# Redesigning a minibinder against a Brevundimonas beta-helix protein

The target is a right-handed parallel beta-helix repeat-containing protein from Brevundimonas.

Target sequence: MTDTAITLELLGPGPAYVGKSVWLPQLFMETARAGAMVIEGRRFENCLIEGPAVLLPLEGCNFDGCNMGDAHGDPRNLMLAPQGPQRVTGPIPFRNCQFVNCRFLGVGFTGAADFLDNMAKALAEPQVEATQ

Starting binder: GIVFVFVEVKDEEGESVILYHFETDATPEEGYQIARAQVLEILKNYPSGRYRVEVFVLDEYNRVFRYEFVAVVRH

Predicted starting complex, target first:
Amino acid sequence: MTDTAITLELLGPGPAYVGKSVWLPQLFMETARAGAMVIEGRRFENCLIEGPAVLLPLEGCNFDGCNMGDAHGDPRNLMLAPQGPQRVTGPIPFRNCQFVNCRFLGVGFTGAADFLDNMAKALAEPQVEATQ
Amino acid sequence: GIVFVFVEVKDEEGESVILYHFETDATPEEGYQIARAQVLEILKNYPSGRYRVEVFVLDEYNRVFRYEFVAVVRH
């Protein structure tokens, strides 16, 4: 077993994150500890957004000029873990969030069928800005 | 205290095949052991192969603990 402990510097409530590395487990933990279950009203510009996490875009989310990741699997096939003595929660929900020129690494996506279809097309096509 | 546990399992091709998280009132080691047991049970229904499992546990003191193991599924 290999474990490493580091103390995280807080990401904070935003609402804008510019040119940052954003670790979604940390962002969700900070949101949950602040008493919310939905990441609301944030703008991520030129960020590296990292998992492991499944992102659920609710209403008002936009992805513009983003590299949605490399060969991660189809998020429609992700399974929720079996229920145990503790709660098992699903994806991390975002609402009214803008993602501009971001790169996603180790992030699964779920949501409505048309969103997933659009994202599957984005994953199959090269990102011109991401390749420069 | 409450820990946040994030789990990723990759197949031999490096594709993420399992991604989830949960919260539990536990120590970081206890949170990891819960995730480990869950992953081993889930993988029983997956194709034979080697799977890399990574578990991150975030505690109430803003510390992150990273655990890693390989699971082998044989049918």

All structures and binding outcomes here are computer predictions, not laboratory measurements.

## The binder's sheet and its surroundings

Problem. The starting binder, the first baseline, receives I18V, F22S and F56H. Its Ile18 and Phe22 graze the target, while Phe56 rests against target Trp23 and Pro52. What happens?

Solution. Predicted binding is about unchanged, so the baseline stays. The binder shifts, and its His56 keeps only the Trp23 contact. Binder Leu19 gains backbone hydrogen bonds to target Val88 and Gly90, perhaps offsetting the loss.

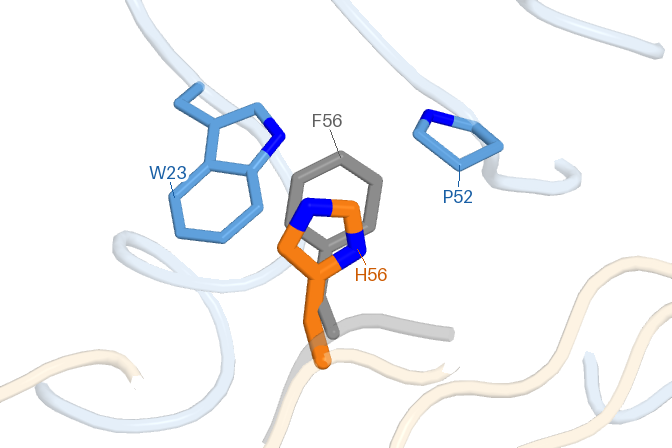
F56H beside target Trp23 and Pro52, with the old side chain gray, the new one orange and target residues blue. Here and below, any dashes link polar atoms that lie close in one sampled model; the discussion ignores those that don't recur across predictions.

Problem. Binder Phe6 contacts target Pro25 and Phe28, Glu15 meets target His72 and Gly73, and Phe65 touches target Ala5. How do F6H, E15G and F65Y fare?

Solution. The modelled interface deteriorates. Tyr65 keeps its contact, but Gly15 loses both partners. His6 hydrogen-bonds to the target's Pro52 backbone and leaves Phe28, possibly a poor trade for aromatic packing.

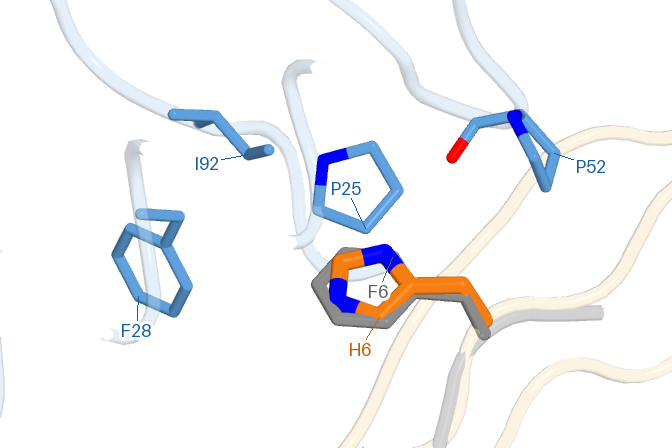
F6H with target Pro25, Phe28 and Pro52.

Problem. Binder Glu29 lies near the like-charged target Asp3, Arg63 brushes target Ile6 and Thr7, and Arg66 has no lasting partner. What do E29W, R63F and R66S do?

Solution. The predicted effect is strongly negative, and the binder cannot be placed reliably. The sparse original contacts do not explain why.

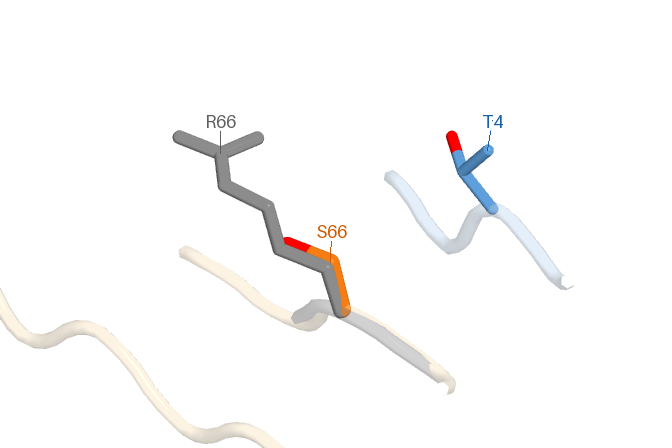
R66S near target Thr4, overlaid on the baseline's pose.

Problem. The next design carries F56L, L58E and E68A. Binder Phe56 and Leu58 share target Trp23, and Leu58 also meets target Pro25, Gln26 and Met29. Binder Glu68 has no regular contact. What follows?

Solution. Binding is predicted to weaken sharply, leaving the pose uncertain. Burying glutamate's charge in a largely nonpolar patch is a plausible cost, as is removing the Phe56 ring.

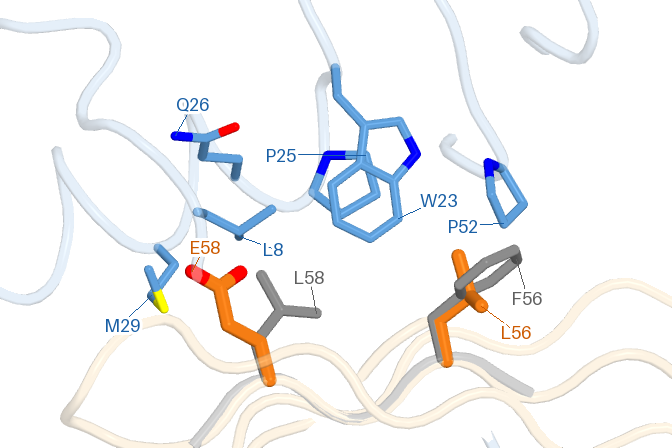
L58E and F56L, overlaid on the baseline's pose, with target Trp23, Met29 and Pro52.

Problem. Binder Phe4, Phe6 and His21 all touch Phe28 on a target helix, and His21 hydrogen-bonds to the target's Gly90 backbone. What comes of F4E, F6A and H21F?

Solution. The modelled interface deteriorates greatly, and no dependable arrangement emerges. The substitutions probably strip aromatic cover from the helix, and phenylalanine lacks histidine's hydrogen-bonding ring nitrogens.

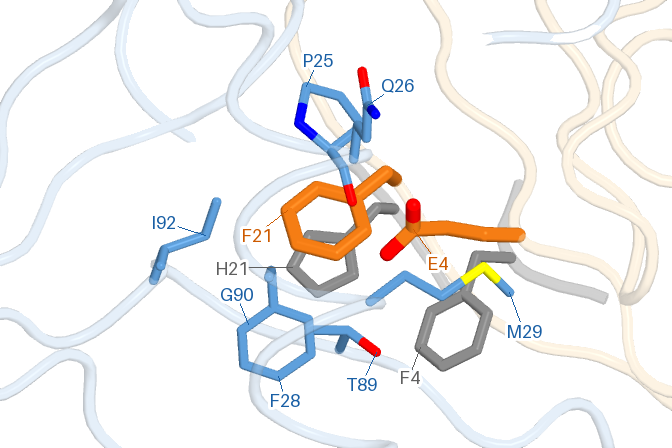
H21F and F4E with target Phe28, Met29 and Gly90.

## Around target Pro52 and Val88

Problem. Binder Glu8 contacts target Pro52, Glu23 skims target Phe28, Gln86 and Arg87, and Ile42, in the binder's helix, meets target Pro82. How do E8D, E23D and I42W fare?

Solution. The modelled interface improves, and this design becomes the baseline. Asp8 keeps Pro52, Asp23 disengages, and Trp42 lies against target Val88 in a shifted pose. Binder Tyr46 hydrogen-bonds to the target's Gln86 backbone, and binder Leu19 pairs its backbone with target Val88 and Gly90. The larger ring may favor this seating, although the same pairing brings no net gain in the first design.

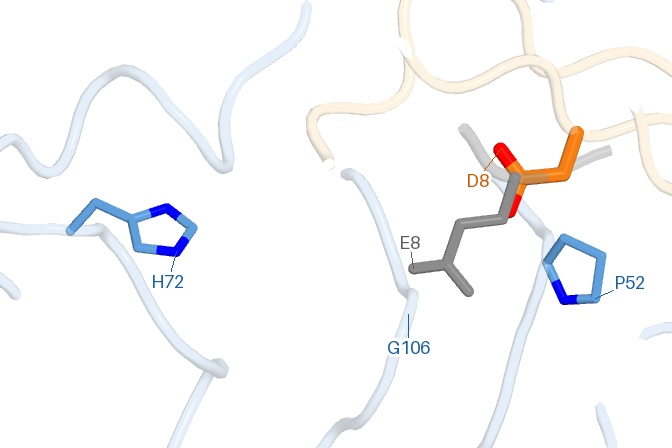
E8D with target Pro52 and His72.

## The binder's first and fourth strands

Problem. Binder Phe4 spans target Phe28, Met29, Ala32 and Arg33. Binder Val64 sits against target Ile6, Leu8 and Trp23, and Tyr67 grazes target Met1. What do F4L, V64M and Y67F do?

Solution. The predicted effect is negative. Met64 keeps valine's partners and Phe67 settles against Met1, but Leu4 holds only Met29. The binder shifts, losing hydrogen bonds from its Ile2 and Leu19 backbones. Leucine may be too small to cover the target helix.

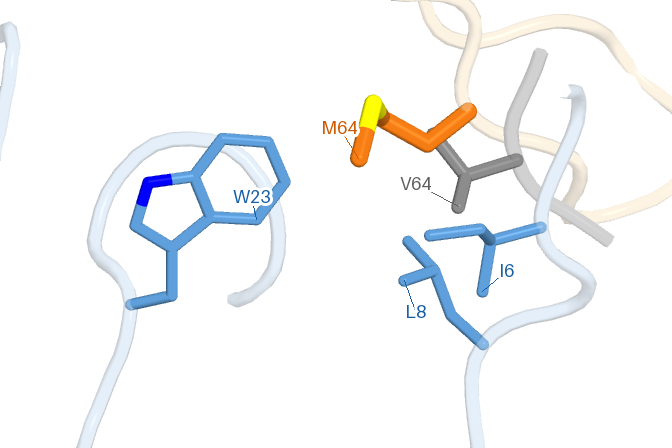
V64M with target Ile6, Leu8 and Trp23.

Problem. V64I and Y67R replace the same fourth-strand residues, one against target Ile6, Leu8 and Trp23, the other just reaching target Met1. What results?

Solution. This pair is predicted to weaken binding, despite a salt bridge from binder Arg67 to target Asp3. Binder Ile64 retains the backbone hydrogen bond to Ile6 but stops packing against it, so the added bulk may fit poorly.

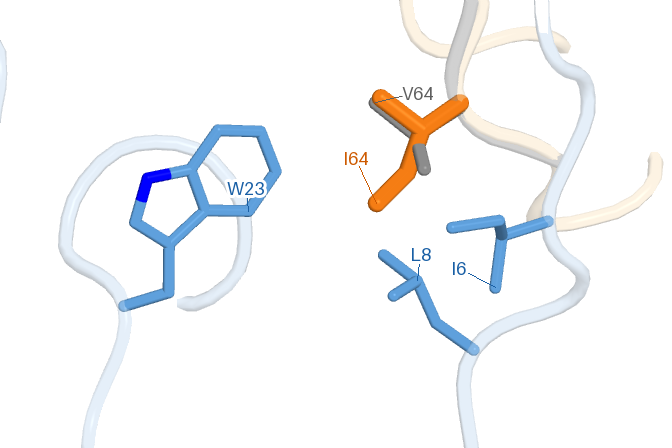
V64I with target Ile6, Leu8 and Trp23.

Problem. Binder Phe4 covers the target helix, and Glu15, in a loop, now only brushes target His72. What about F4L with E15L?

Solution. The modelled interface deteriorates. Leu15 finds target Asn77, but Leu4 reaches only target Phe28 and Met29, and binder Ile2 loses its hydrogen bond to target Arg33. Reduced coverage of the helix is again a likely cause.

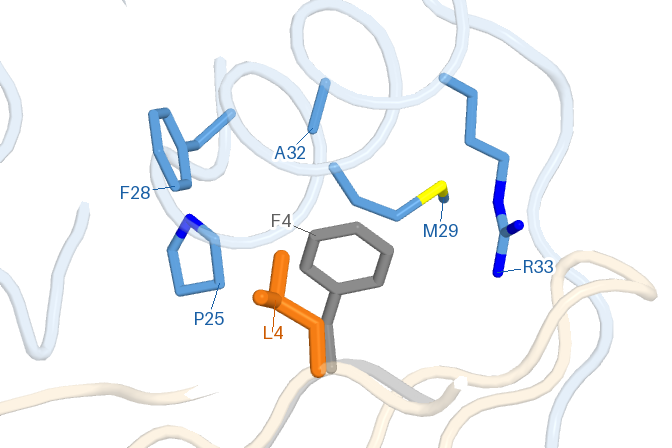
F4L with target Phe28, Met29, Ala32 and Arg33.

Problem. Binder Val64 pairs its backbone with target Ile6 and touches that residue, Leu8 and Trp23. Binder Glu68 has no stable partner. How do V64A and E68Q fare?

Solution. They are predicted to strengthen binding, and both join the baseline. Gln68 stays unengaged. Ala64 keeps the backbone bond and its packing with Leu8 and Trp23, while binder Leu58 now reaches target Leu8. The smaller side chain may let its neighbor settle closer.

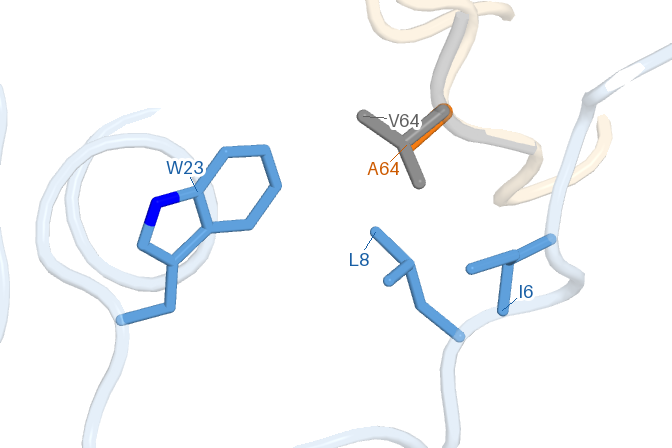
V64A with target Ile6, Leu8 and Trp23.

Problem. Binder Glu15 skims target His72, Asn62 pairs backbones with target Leu8, and Phe65 rests on target Ala5. What follows from E15R, N62D and F65M?

Solution. The predicted effect is negative. Arg15 is unengaged, Met65 keeps Ala5, and binder Arg66 gains a backbone bond to target Thr4. Asp62 forms a salt bridge with target Arg33, but binder Ile2 loses its bond to that arginine, suggesting competition. Binder Tyr46 also loses its packing against target Gln86.

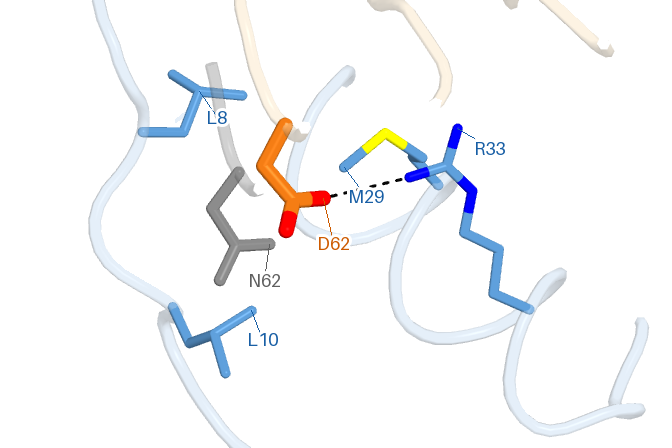
N62D with target Leu8 and Arg33.

## Around target Leu8 and Trp23

Problem. Binder Leu58 and Ala64 share target Leu8 and Trp23, while Glu60 lightly touches target Arg33. What do L58V, E60D and A64G do?

Solution. Predicted binding weakens greatly, with no trustworthy placement. Shortening both nonpolar side chains may leave a gap, and glycine's flexibility may loosen the strand.

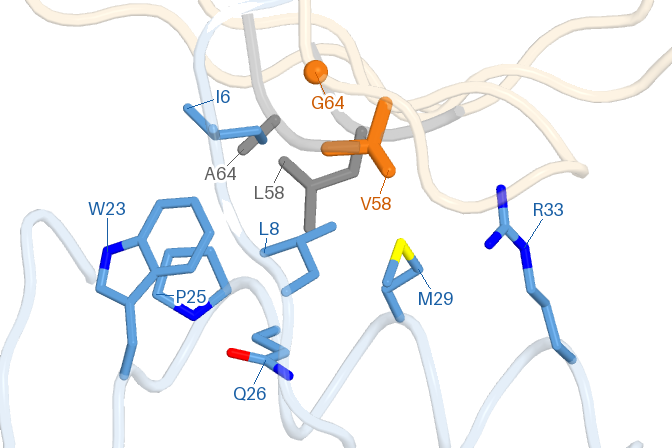
L58V and A64G with target Leu8, Trp23 and Met29.

Problem. The backbone of binder Ser16 hydrogen-bonds to target Arg87, and Ala64 touches target Leu8 and Trp23. How does S16V with A64V compare?

Solution. The modelled interface deteriorates. Val16 loses the hydrogen bond, and binder Tyr46 no longer nestles against target Gln86. Val64 keeps alanine's contacts, but binder Leu58 loses target Leu8. This fits the idea that alanine makes room, though either substitution could be responsible.

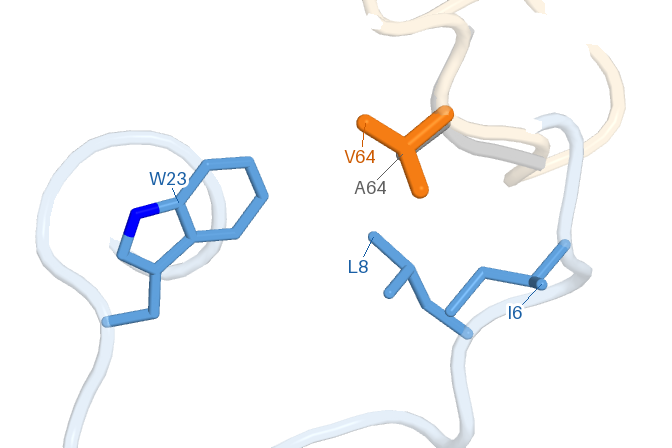
A64V with target Ile6, Leu8 and Trp23.

Problem. Binder Phe4 lies along the target helix, Asn45 grazes target Gln86, and Ala64 meets target Leu8 and Trp23. What comes of F4L, N45K and A64G?

Solution. The predicted effect is severely negative, and the binder's position is unresolved. Reduced helix coverage and the loss of alanine's methyl group may compound each other.

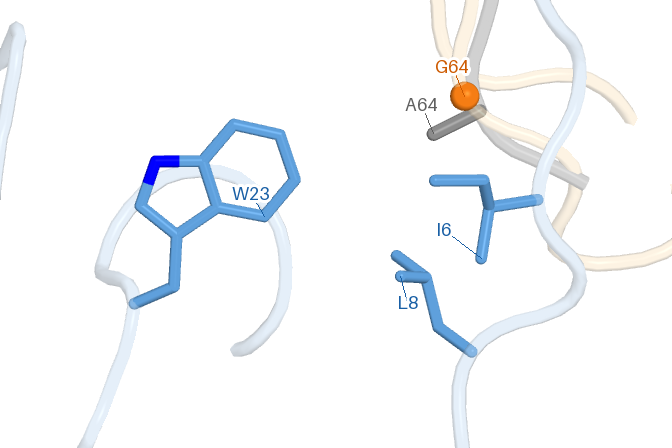
A64G with target Ile6, Leu8 and Trp23.

## Around target Gln86 and Arg87

Problem. Binder Tyr20 brushes target Val88 and Gly90, Trp42 leans on Val88, and Tyr46 hydrogen-bonds to the backbones of target Gln86 and Arg87. What do Y20S, W42F and Y46D do?

Solution. Predicted binding holds about level, and the baseline is retained. Ser20 contacts target Thr89, while Phe42 only skims Arg87. That arginine gains a salt bridge with Asp46 and a backbone bond with binder Leu19, which may compensate for lost aromatic packing.

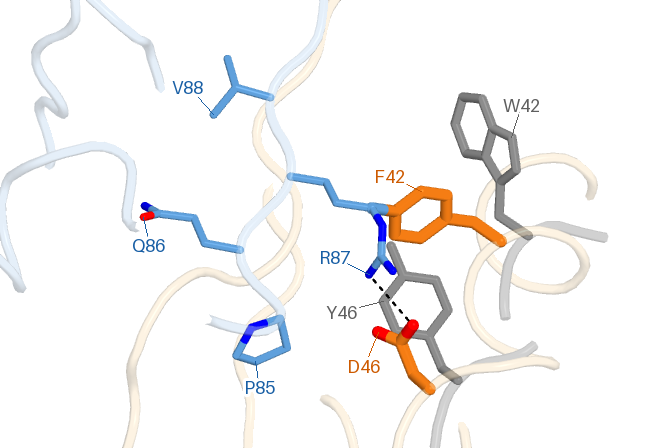
Y46D and W42F with target Gln86, Arg87 and Val88.

## The binder's second and third strands

Problem. Binder Phe56 touches target Trp23 and Pro52, and Leu58 fits among target Leu8, Trp23, Gln26 and Met29. The binder's Asp59 backbone bonds to target Arg33. How do F56L, L58F and D59S fare?

Solution. The modelled interface deteriorates sharply, yielding no reliable pose. Swapping leucine and phenylalanine preserves their combined hydrophobicity, so shape probably matters, although D59S may contribute.

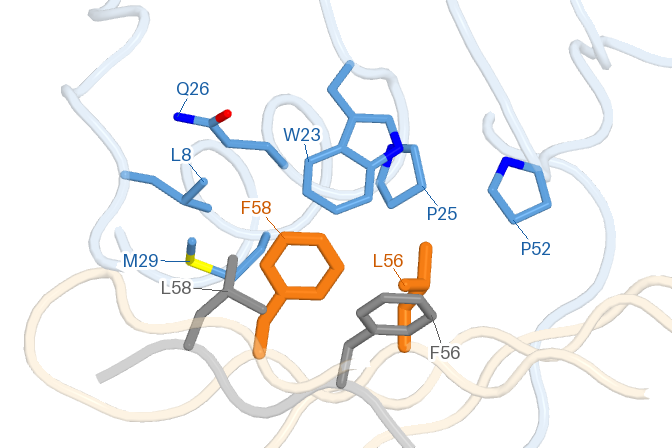
L58F and F56L with target Leu8, Trp23 and Pro52.

Problem. Binder His21 touches target Phe28 and hydrogen-bonds to target Gly90, while Phe56 covers target Trp23 and Pro52. What follows from H21F and F56E?

Solution. Binding is predicted to weaken drastically, and the docking is uncertain. Losing histidine's hydrogen bond and placing a charge against nonpolar rings could both contribute.

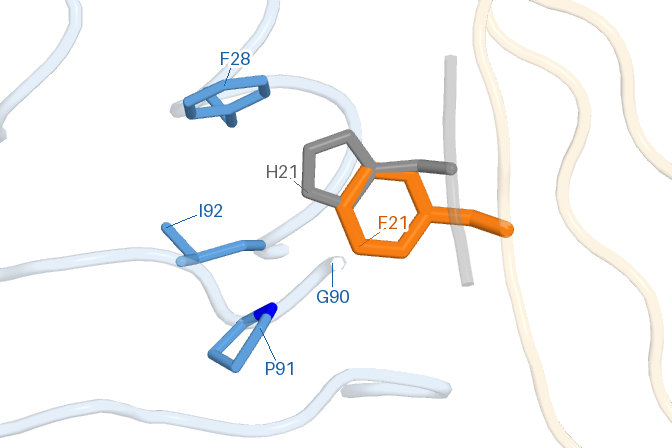
H21F with target Phe28, Gly90 and Ile92.

## The whole interface

The best design carries E8D, E23D, I42W, V64A and E68Q. Its interface is confidently modelled and improves on the start.

Final binder: GIVFVFVDVKDEEGESVILYHFDTDATPEEGYQIARAQVLEWLKNYPSGRYRVEVFVLDEYNRAFRYQFVAVVRH

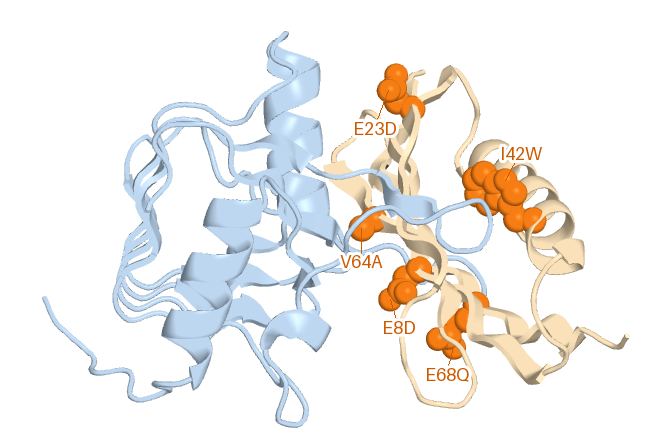
The final complex, with the target pale blue, the binder pale orange and substituted side chains as orange spheres.

The predictions favor a closely fitted nonpolar sheet: binder Phe4 and Phe6 over the target's Phe28 helix, aromatic Phe56 and aliphatic Leu58 around target Trp23, and alanine at binder position 64. They also favor keeping binder His21, which both packs and hydrogen-bonds, and backbone pairing through binder Leu19, Asn62 and Ala64. Binder positions 20, 42 and 46 appear more tolerant.

They disfavor acidic residues at binder positions 4, 56 and 58, leucine at 4, and glycine or bulkier replacements for alanine at 64. A new salt bridge does not ensure a predicted gain. Because every design combines substitutions, these preferences for individual positions remain inferences.